# Mutating a minibinder against an Algoriphagus YceI-like protein

The starting design was a 63-residue minibinder that set a helix and several strands against a mostly loop-built site on its target, a lipid/polyisoprenoid-binding YceI-like domain-containing protein from Algoriphagus.

Target sequence: MERLTKYILLTLIVGVLQIQVGYAQQQLFTIKNSAEVKVSGTSTIHDWDMVTEGPLQGQASINLLSGKLEGIQSLTIKVPVKCLKSGKSSMDKNAYEALKAEQFQSIDFQLISLDEIQSNYLMATGKLSIAGVSQTVKMKVNYQVNGNSVLFSGNLPITFSQFKLSPPTAVFNTIKTGNDLQISYKAIYEQKN

Starting design: ELKLLFEAEISEEELLKILREVERFGDDIKKIVRDGNKYYFYAENFVIEYDVDTRLFRLYRRE

In silico complex, binder last:
């Protein structure tokens, strides 16, 4: 009699634990195909930008409670270098060579921590990897919760030298790319069903 | 109109490399004009002048 009751109670406890673990794993989000990353810079010729064309890869574990962002346990975004387009294929090839795209095929971001959450923005620390070099970056990220999705947007200033890269030059160093860059992003993470 | 940025004596092989570099910075060559011994390569933002006899190369910024 006592042994059977013990097994029934143990079975119920294990079942409850499995349900709770399952719910935590089911708060997964995937980046939508509408996500856009833009890299902007300067040169001797003109200001330039490159914008992603095609799908990005990204996943997140996000806590939404009653339409509020309560936390982010993990967030990744992978930007294939060859998805960055300037509108001119020769410029694209120059950028891909400068980014060492044959060896390092993507720009990767991984969230390290949320430092602050406000009603319409958050402060984050993340790891940004470009051309085999990783840097810790602090970011102010705007966000908007819409049902089962979160829109993230913002700007991140970086430099070529920060990632041990040399800005491209031409014509005996007469034509130069500026060292300062800006990453602009707009991405929706949608809850997986 | 044209602002001289750089001049040097270069080989024809070096000229070809330079033309590729200018295009890789997004300034495509649109027109090539010959006037005697001089070739003019017109891009959107640059003009390249090359004299085949003197081998003198000049890079101009348009505007």
């Amino acid at each position: 009699m006592e042994r059977l009751t013990k097994y029934i109670l143990l079975t119920l406890i294990v079942g409850v634990l499995q349900i709770q673990v399952g719910y935590a794993q089911q708060q997964l989000f995937t980046i939508k195909n509408s996500a856009e990353v833009k890299v902007s810079g300067t040169s001797t010729i003109h200001d330039w930008d490159m914008v992603t064309e095609g799908p990005l890869q990204g996943q997140a574990s996000i806590n939404l409670l009653s339409g509020k962002l309560e936390g982010i346990q993990s967030l990744t975004i992978k930007v294939p270098v060859k998805c960055l387009k300037s509108g001119k294929s020769s410029m694209d090839k120059n950028a891909y060579e400068a980014l060492k795209a044959e060896q390092f095929q993507s720009i990767d971001f991984q969230l390290i921590s949320l430092d602050e959450i406000q009603s319409n923005y958050l402060m984050a620390t993340g790891k940004l990897s470009i051309a085999g070099v990783s840097q810790t970056v602090k970011m102010k990220v705007n966000y908007q919760v819409n049902g089962n999705s979160v829109l993230f947007s913002g700007n991140l200033p970086i430099t070529f030298s920060q990632f041990k890269l040399s800005p491209p030059t031409a014509v005996f160093n007469t034509i130069k790319t500026g060292n300062d860059l800006q990453i602009s992003y707009k991405a929706i993470y949608e809850q997986k069903n | 109109e044209l602002k001289l940025l750089f001049e040097a004596e270069i080989s024809e092989e070096e000229l070809l490399k330079i033309l590729r570099e200018v295009e890789r910075f997004g300034d495509d060559i649109k027109k090539i004009v010959r006037d005697g011994n001089k070739y003019y390569f017109y891009a959107e933002n640059f003009v390249i002048e090359y004299d085949v006899d003197t081998r003198l190369f000049r890079l101009y910024r348009r505007e």

Binder F6, I10, I18, F57 and L59 gathered around the target loop carrying V171, F172, T174 and I175. Binder F25 lay between that loop and target I45, which also met binder N45, F46 and R61. Binder residues 23 to 26 ran past target K88, S90 and N94.

All structures and binding outcomes here were computed predictions, not measurements. Mutations always refer to the binder, and the parent sequence means the best design at that point.

## Trial 1: L5W, E21R, N45S

With L5W, E21R and N45S, predicted binding came out far weaker than for the starting design. E21 had rested on target A170 and hydrogen-bonded to the V171 backbone, while N45 had touched target I45 and L5 had grazed target T174. The mutant could not be placed reliably, so the cause stayed unclear.

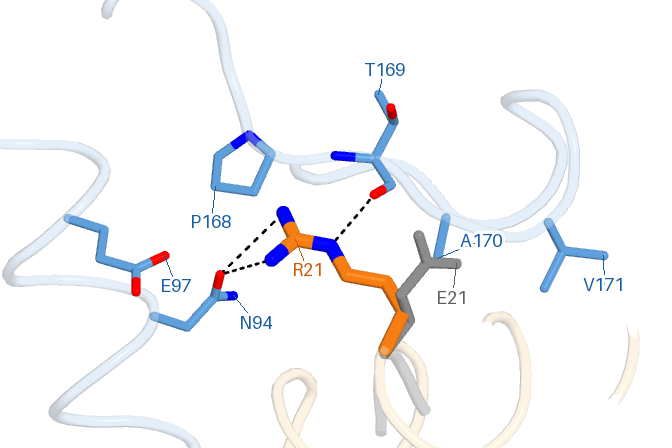
E21R near target A170 and V171, with the old side chain gray, the new one orange and target residues blue. Dashes in these pictures mark polar contacts in a single prediction; the text goes by what most predictions agree on, which may be fewer bonds.

## Trial 2: F6L, R24G, F46I

Due to F6L, R24G and F46I, the modelled interaction was greatly reinforced. R24 had formed a salt bridge with target E97 but sat close to the positive target K93. Glycine gave up both and made a backbone hydrogen bond to target N94. L6 kept target T174 and I46 kept target I45. Relief of repulsion or crowding may have helped, though no mutation was tested alone. This became the parent sequence.

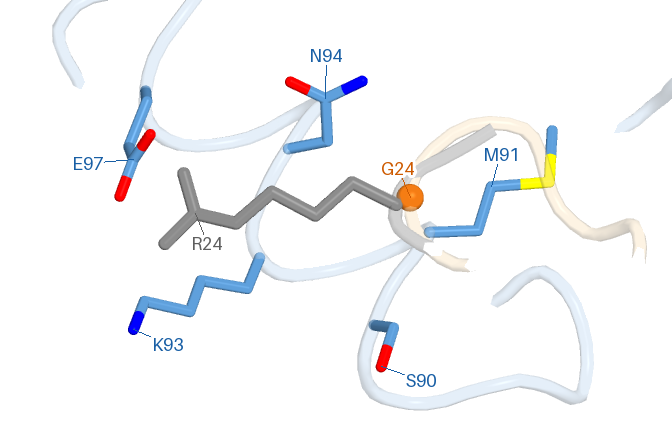
R24G near target K93, N94 and E97.

## Trial 3: G24I, D27L

The binder with G24I and D27L was expected to bind far less avidly than the parent sequence. I24 leaned on target N94 without glycine's backbone hydrogen bond, and neighboring F25 lost its own to target H46. L27 touched target I45 as aspartate had. A branched side chain at 24 may have displaced the helix end.

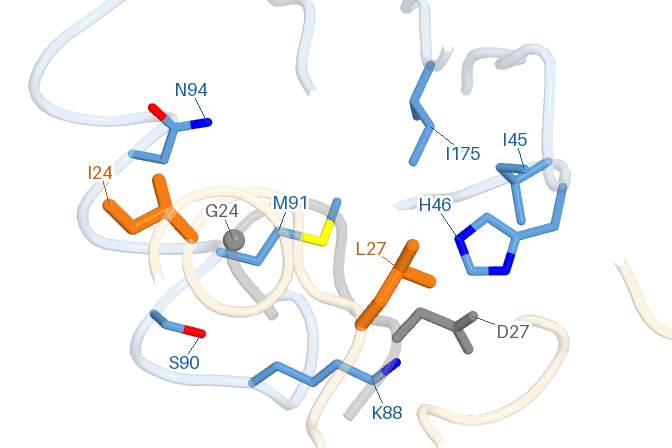
G24I and D27L near target I45, H46 and N94.

## Trial 4: G24F, G26W

The short version for G24F and G26W: likely much worse binding. The glycines' backbone hydrogen bonds to target N94 and K88 switched to target S90 and H46. W26 occupied the target patch of P168, T169, A170 and I175 that binder F25 had used, and F25 moved toward target S90 and N94. The added bulk apparently forced a poorer arrangement.

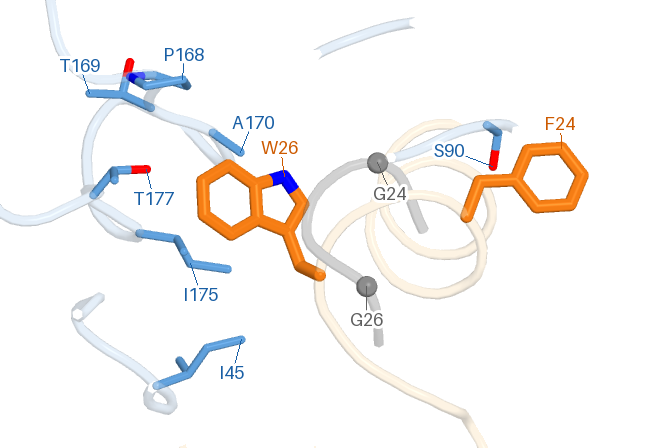
G24F and G26W near target S90, P168, A170 and I175.

## Trial 5: E23D, R61E

The expected effect of E23D and R61E was that binding got weaker. D23 gained a backbone hydrogen bond to target S90, but E61 lost arginine's bond to the target T44 backbone. Glutamate's side chain cannot donate to a backbone carbonyl, which could explain the decline.

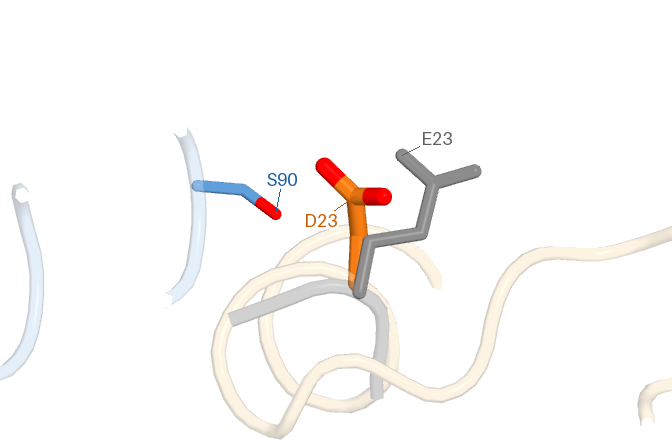
E23D beside target S90.

## Trial 6: L5T, I18V

With L5T and I18V, computed binding came out weaker than for the parent sequence. T5 lost only marginal contacts, and V18 still met target V171 and F172. However, binder L59 left target V171 and I175, and binder I46 left target I45, suggesting an indirect loosening of the hydrophobic packing.

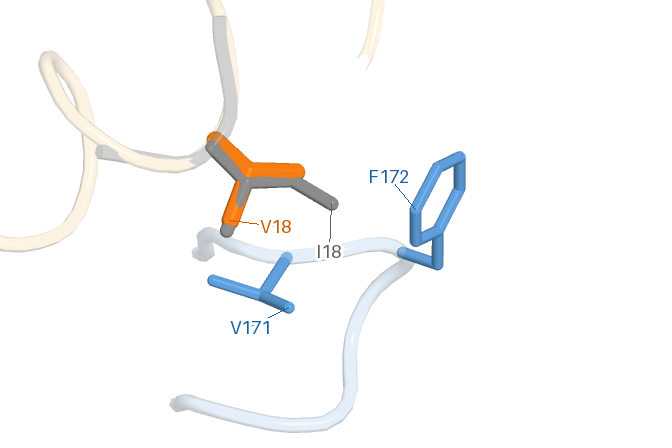
I18V beside target V171 and F172.

## Trial 7: L5M, E14D, L59I

Under L5M, E14D and L59I, the predicted interaction was essentially undisturbed. I59 kept target V171 but lost T174 and I175, while M5 settled against target T174, perhaps compensating. D14 gave up only a faint touch on target F172. The parent sequence was retained.

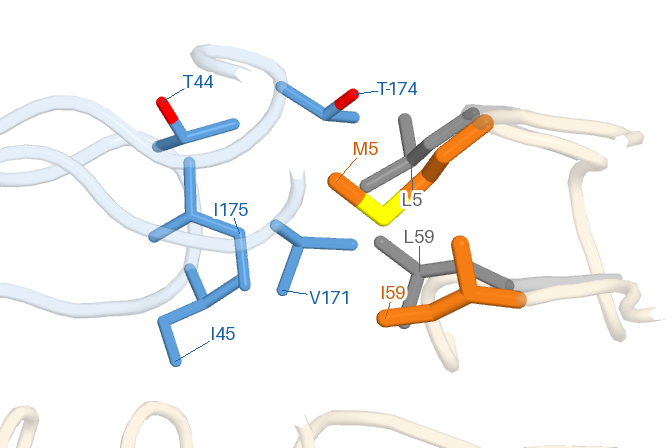
L59I and L5M near target V171, T174 and I175.

## Trial 8: L5I, G26A, D28R

The binder with L5I, G26A and D28R was predicted to bind far less avidly than the parent sequence. No dependable bound arrangement emerged. G26 had hydrogen-bonded through its backbone to target K88, while L5 and D28 were peripheral. Alanine may have strained the loop, or R28 may have repelled that lysine.

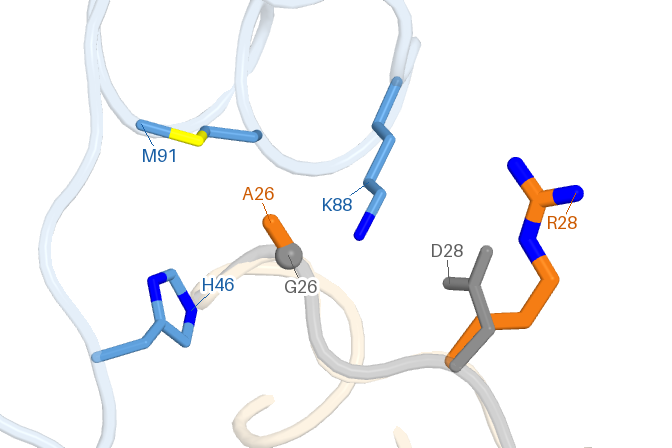
G26A and D28R near target H46, K88 and M91.

## Trial 9: I32V, D53N

The short version for I32V and D53N: likely no change in binding. Neither position held a consistent target contact before or after these conservative swaps, and they were not carried forward.

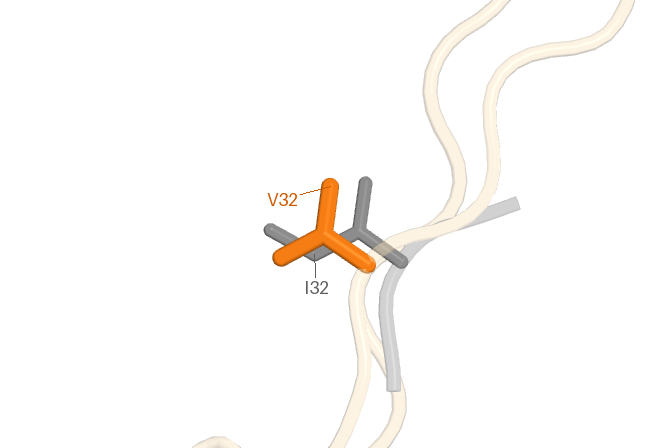
I32V, with no target residue close enough to draw.

## Trial 10: F25S, D28E

The predicted effect of F25S and D28E was that binding got weaker. S25 preserved the backbone hydrogen bond to target H46 but lost the ring's broad packing, including target P168, A170 and I175. E28 reached target K88, which apparently could not make up for the vacated nonpolar patch.

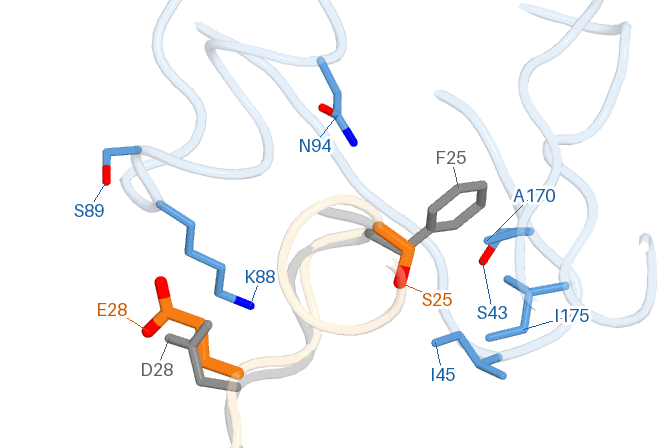
F25S and D28E near target K88, A170 and I175.

## Trial 11: F25M, R61K

With F25M and R61K, predicted binding came out stronger than for the parent sequence. M25 kept the backbone bond to target H46 and covered a narrower patch of target P168, A170, I175 and T177. K61 maintained the bond to the target T44 backbone and added packing on target I45. Flexible methionine may have fitted more comfortably, but either mutation could have been responsible. Both were carried forward.

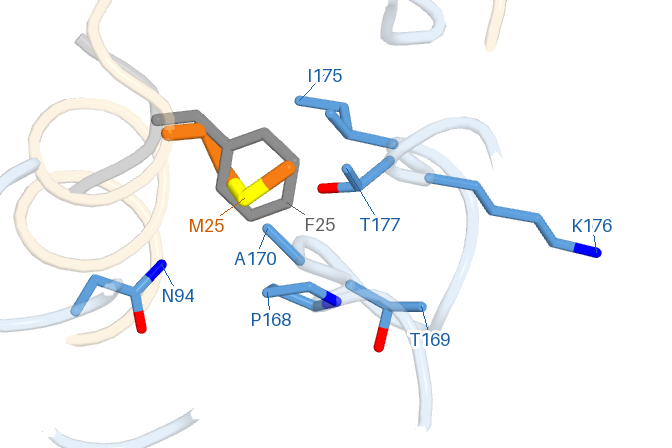
F25M near target P168, A170, I175 and T177.

## Trial 12: V22R, G24A, I46V

Due to V22R, G24A and I46V, the modelled interaction was severely undermined, and the binder found no reliable placement. V22 had skimmed target V171 and I175, an unwelcoming spot for a charge. Disturbing G24's bond to target N94, or shortening I46 against target I45, might also have contributed.

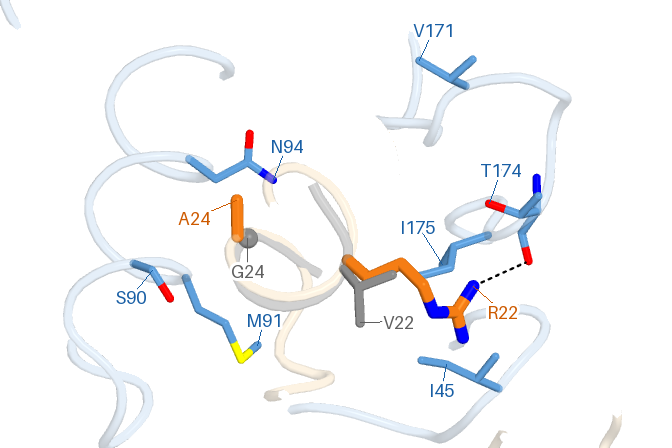
G24A and V22R near target N94, V171 and I175.

## Trial 13: I18F, L59Q

The binder with I18F and L59Q was expected to bind much less avidly than the parent sequence. Q59 traded leucine's packing on target V171, T174 and I175 for a hydrogen bond to T174, probably a poor exchange on so greasy a surface. F18 kept target V171 and F172, but binder I10 lost its hold on the latter.

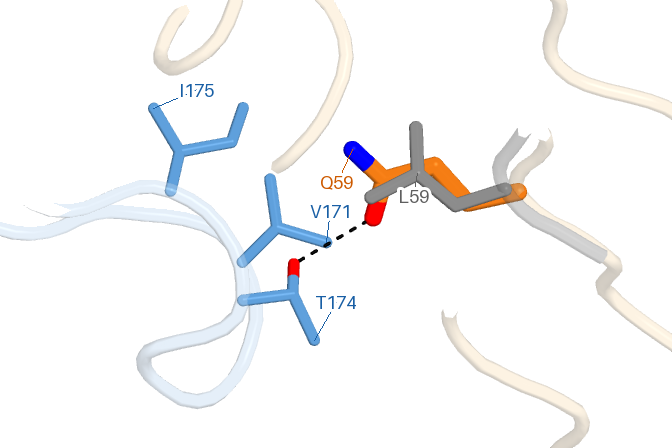
L59Q beside target V171, T174 and I175.

## Trial 14: L6F, E21Y, N45L

The short version for L6F, E21Y and N45L: likely far worse binding. The binder shifted as Y21 dropped the bond to the target V171 backbone and spread over target P168, A170 and I175, possibly competing with binder M25. F6 added target I175, while L45 lost target I45. Binder I10 and I18 both left target F172.

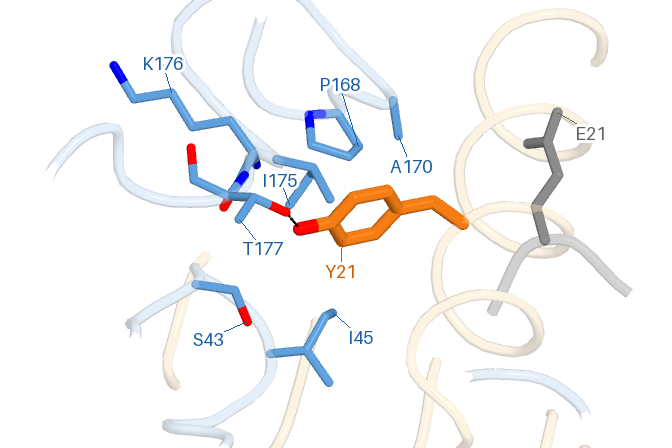
E21Y near target P168, A170, I175 and K176.

## Trial 15: E23I, E44A

The expected effect of E23I and E44A was that binding weakened. Position 23 only brushed target S90 and M91 either way, and A44 lost a slight contact with target K88. Reduced attraction to that lysine was possible, but the contacts explained little.

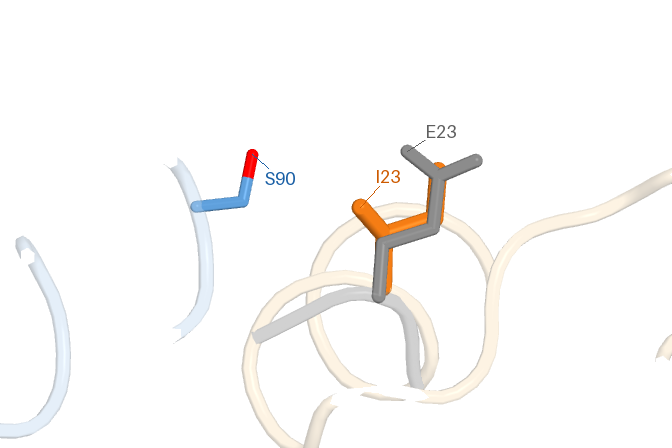
E23I beside target S90.

## Trial 16: L6A, V22M, F57L

With L6A, V22M and F57L, computed binding came out far weaker than for the parent sequence. A6 still touched target T174, and M22 gained packing on target V171 and I175. However, L57 no longer reached target V171, and binder M25 lost target T177. Shrinking the strand residues may have removed support for the target loop.

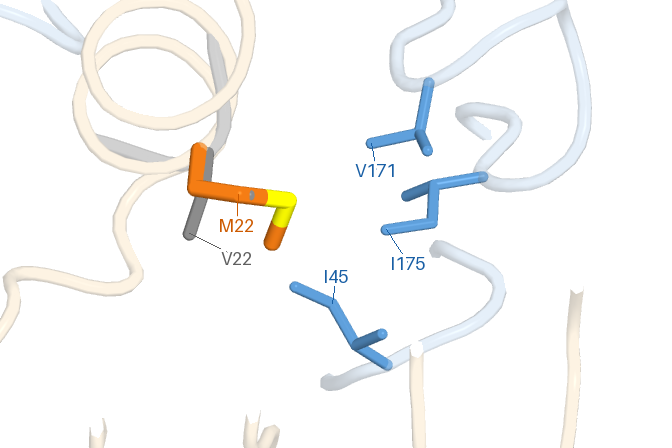
V22M near target I45, V171 and I175.

## Trial 17: I18A, E23K, N45Y

Due to I18A, E23K and N45Y, the predicted interaction was reinforced. Y45 met target I45 and H46 as asparagine had, perhaps covering them better with its ring. K23 rested against target S90. A18 kept target V171 but released F172, which binder L6 picked up. The contributions could not be separated, and all three entered the parent sequence.

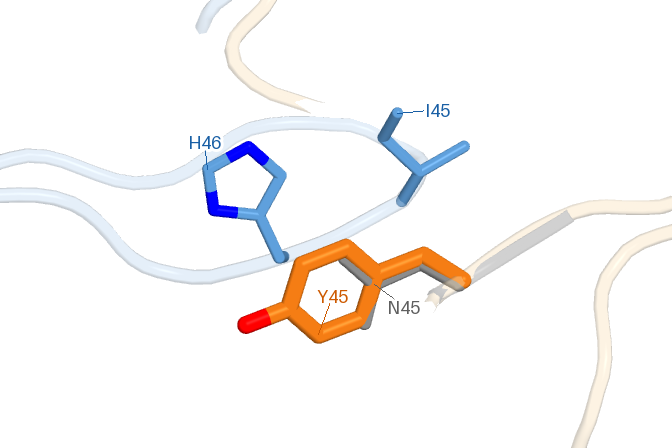
N45Y beside target I45 and H46.

## Trial 18: L6M, E21D, D27N

The binder with L6M, E21D and D27N was predicted to bind far less avidly than the parent sequence. M6 and D21 kept their predecessors' contacts, and N27 added a hydrogen bond to target H46. Binder A18 lost target V171 and binder M25 lost target T177, but these changes did not clearly explain so large a drop.

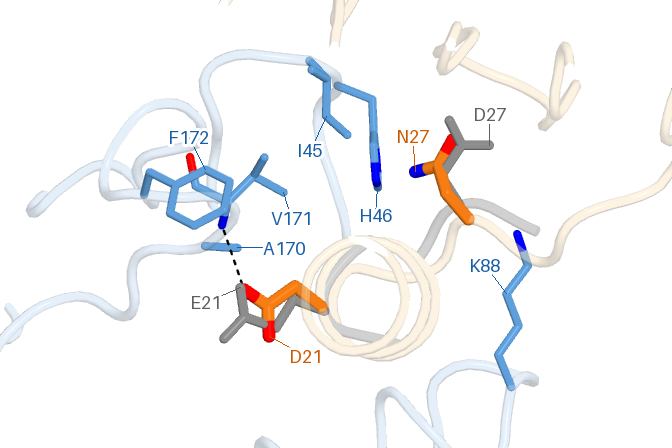
E21D and D27N near target H46, A170 and V171.

## The best design

The design from trial 17 was best overall, with a confidently modelled interface and far better predicted binding than the start. It carried F6L, I18A, E23K, R24G, F25M, N45Y, F46I and R61K.

Final sequence: ELKLLLEAEISEEELLKALREVKGMGDDIKKIVRDGNKYYFYAEYIVIEYDVDTRLFRLYKRE

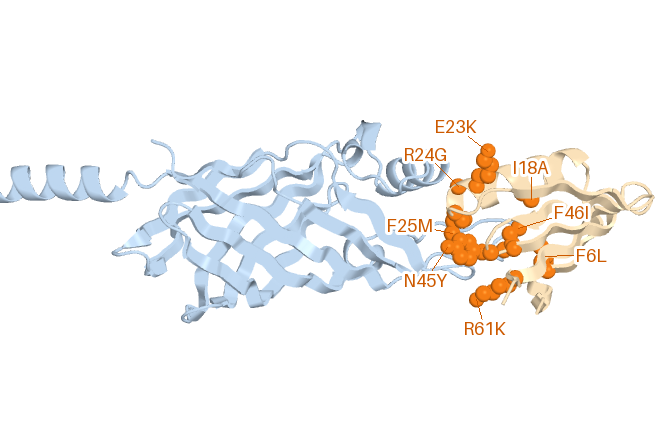
The whole final complex, with the target pale blue, the binder pale orange and side chains that differ from the start as orange spheres.

## What this target wants from a binder

Because mutations came in groups, these preferences are inferences. The predictions favored a hydrophobic cradle for target V171, F172, T174 and I175, built from binder L6, I10, F57 and L59, with alanine sufficient at 18. They also favored methionine at 25 against target A170, I175 and T177, tyrosine at 45 over target I45 and H46, and isoleucine beside it at 46.

For polar contacts, they favored glycines at 24 and 26 bonding through their backbones to target N94 and K88, glutamate at 21 for the target V171 backbone, and a donor such as lysine at 61 for the target T44 backbone.

The predictions disfavored designs that added side chains at 24 or 26, replaced E21, shrank F57, put polar residues at 25 or 59, or placed an acid at 61.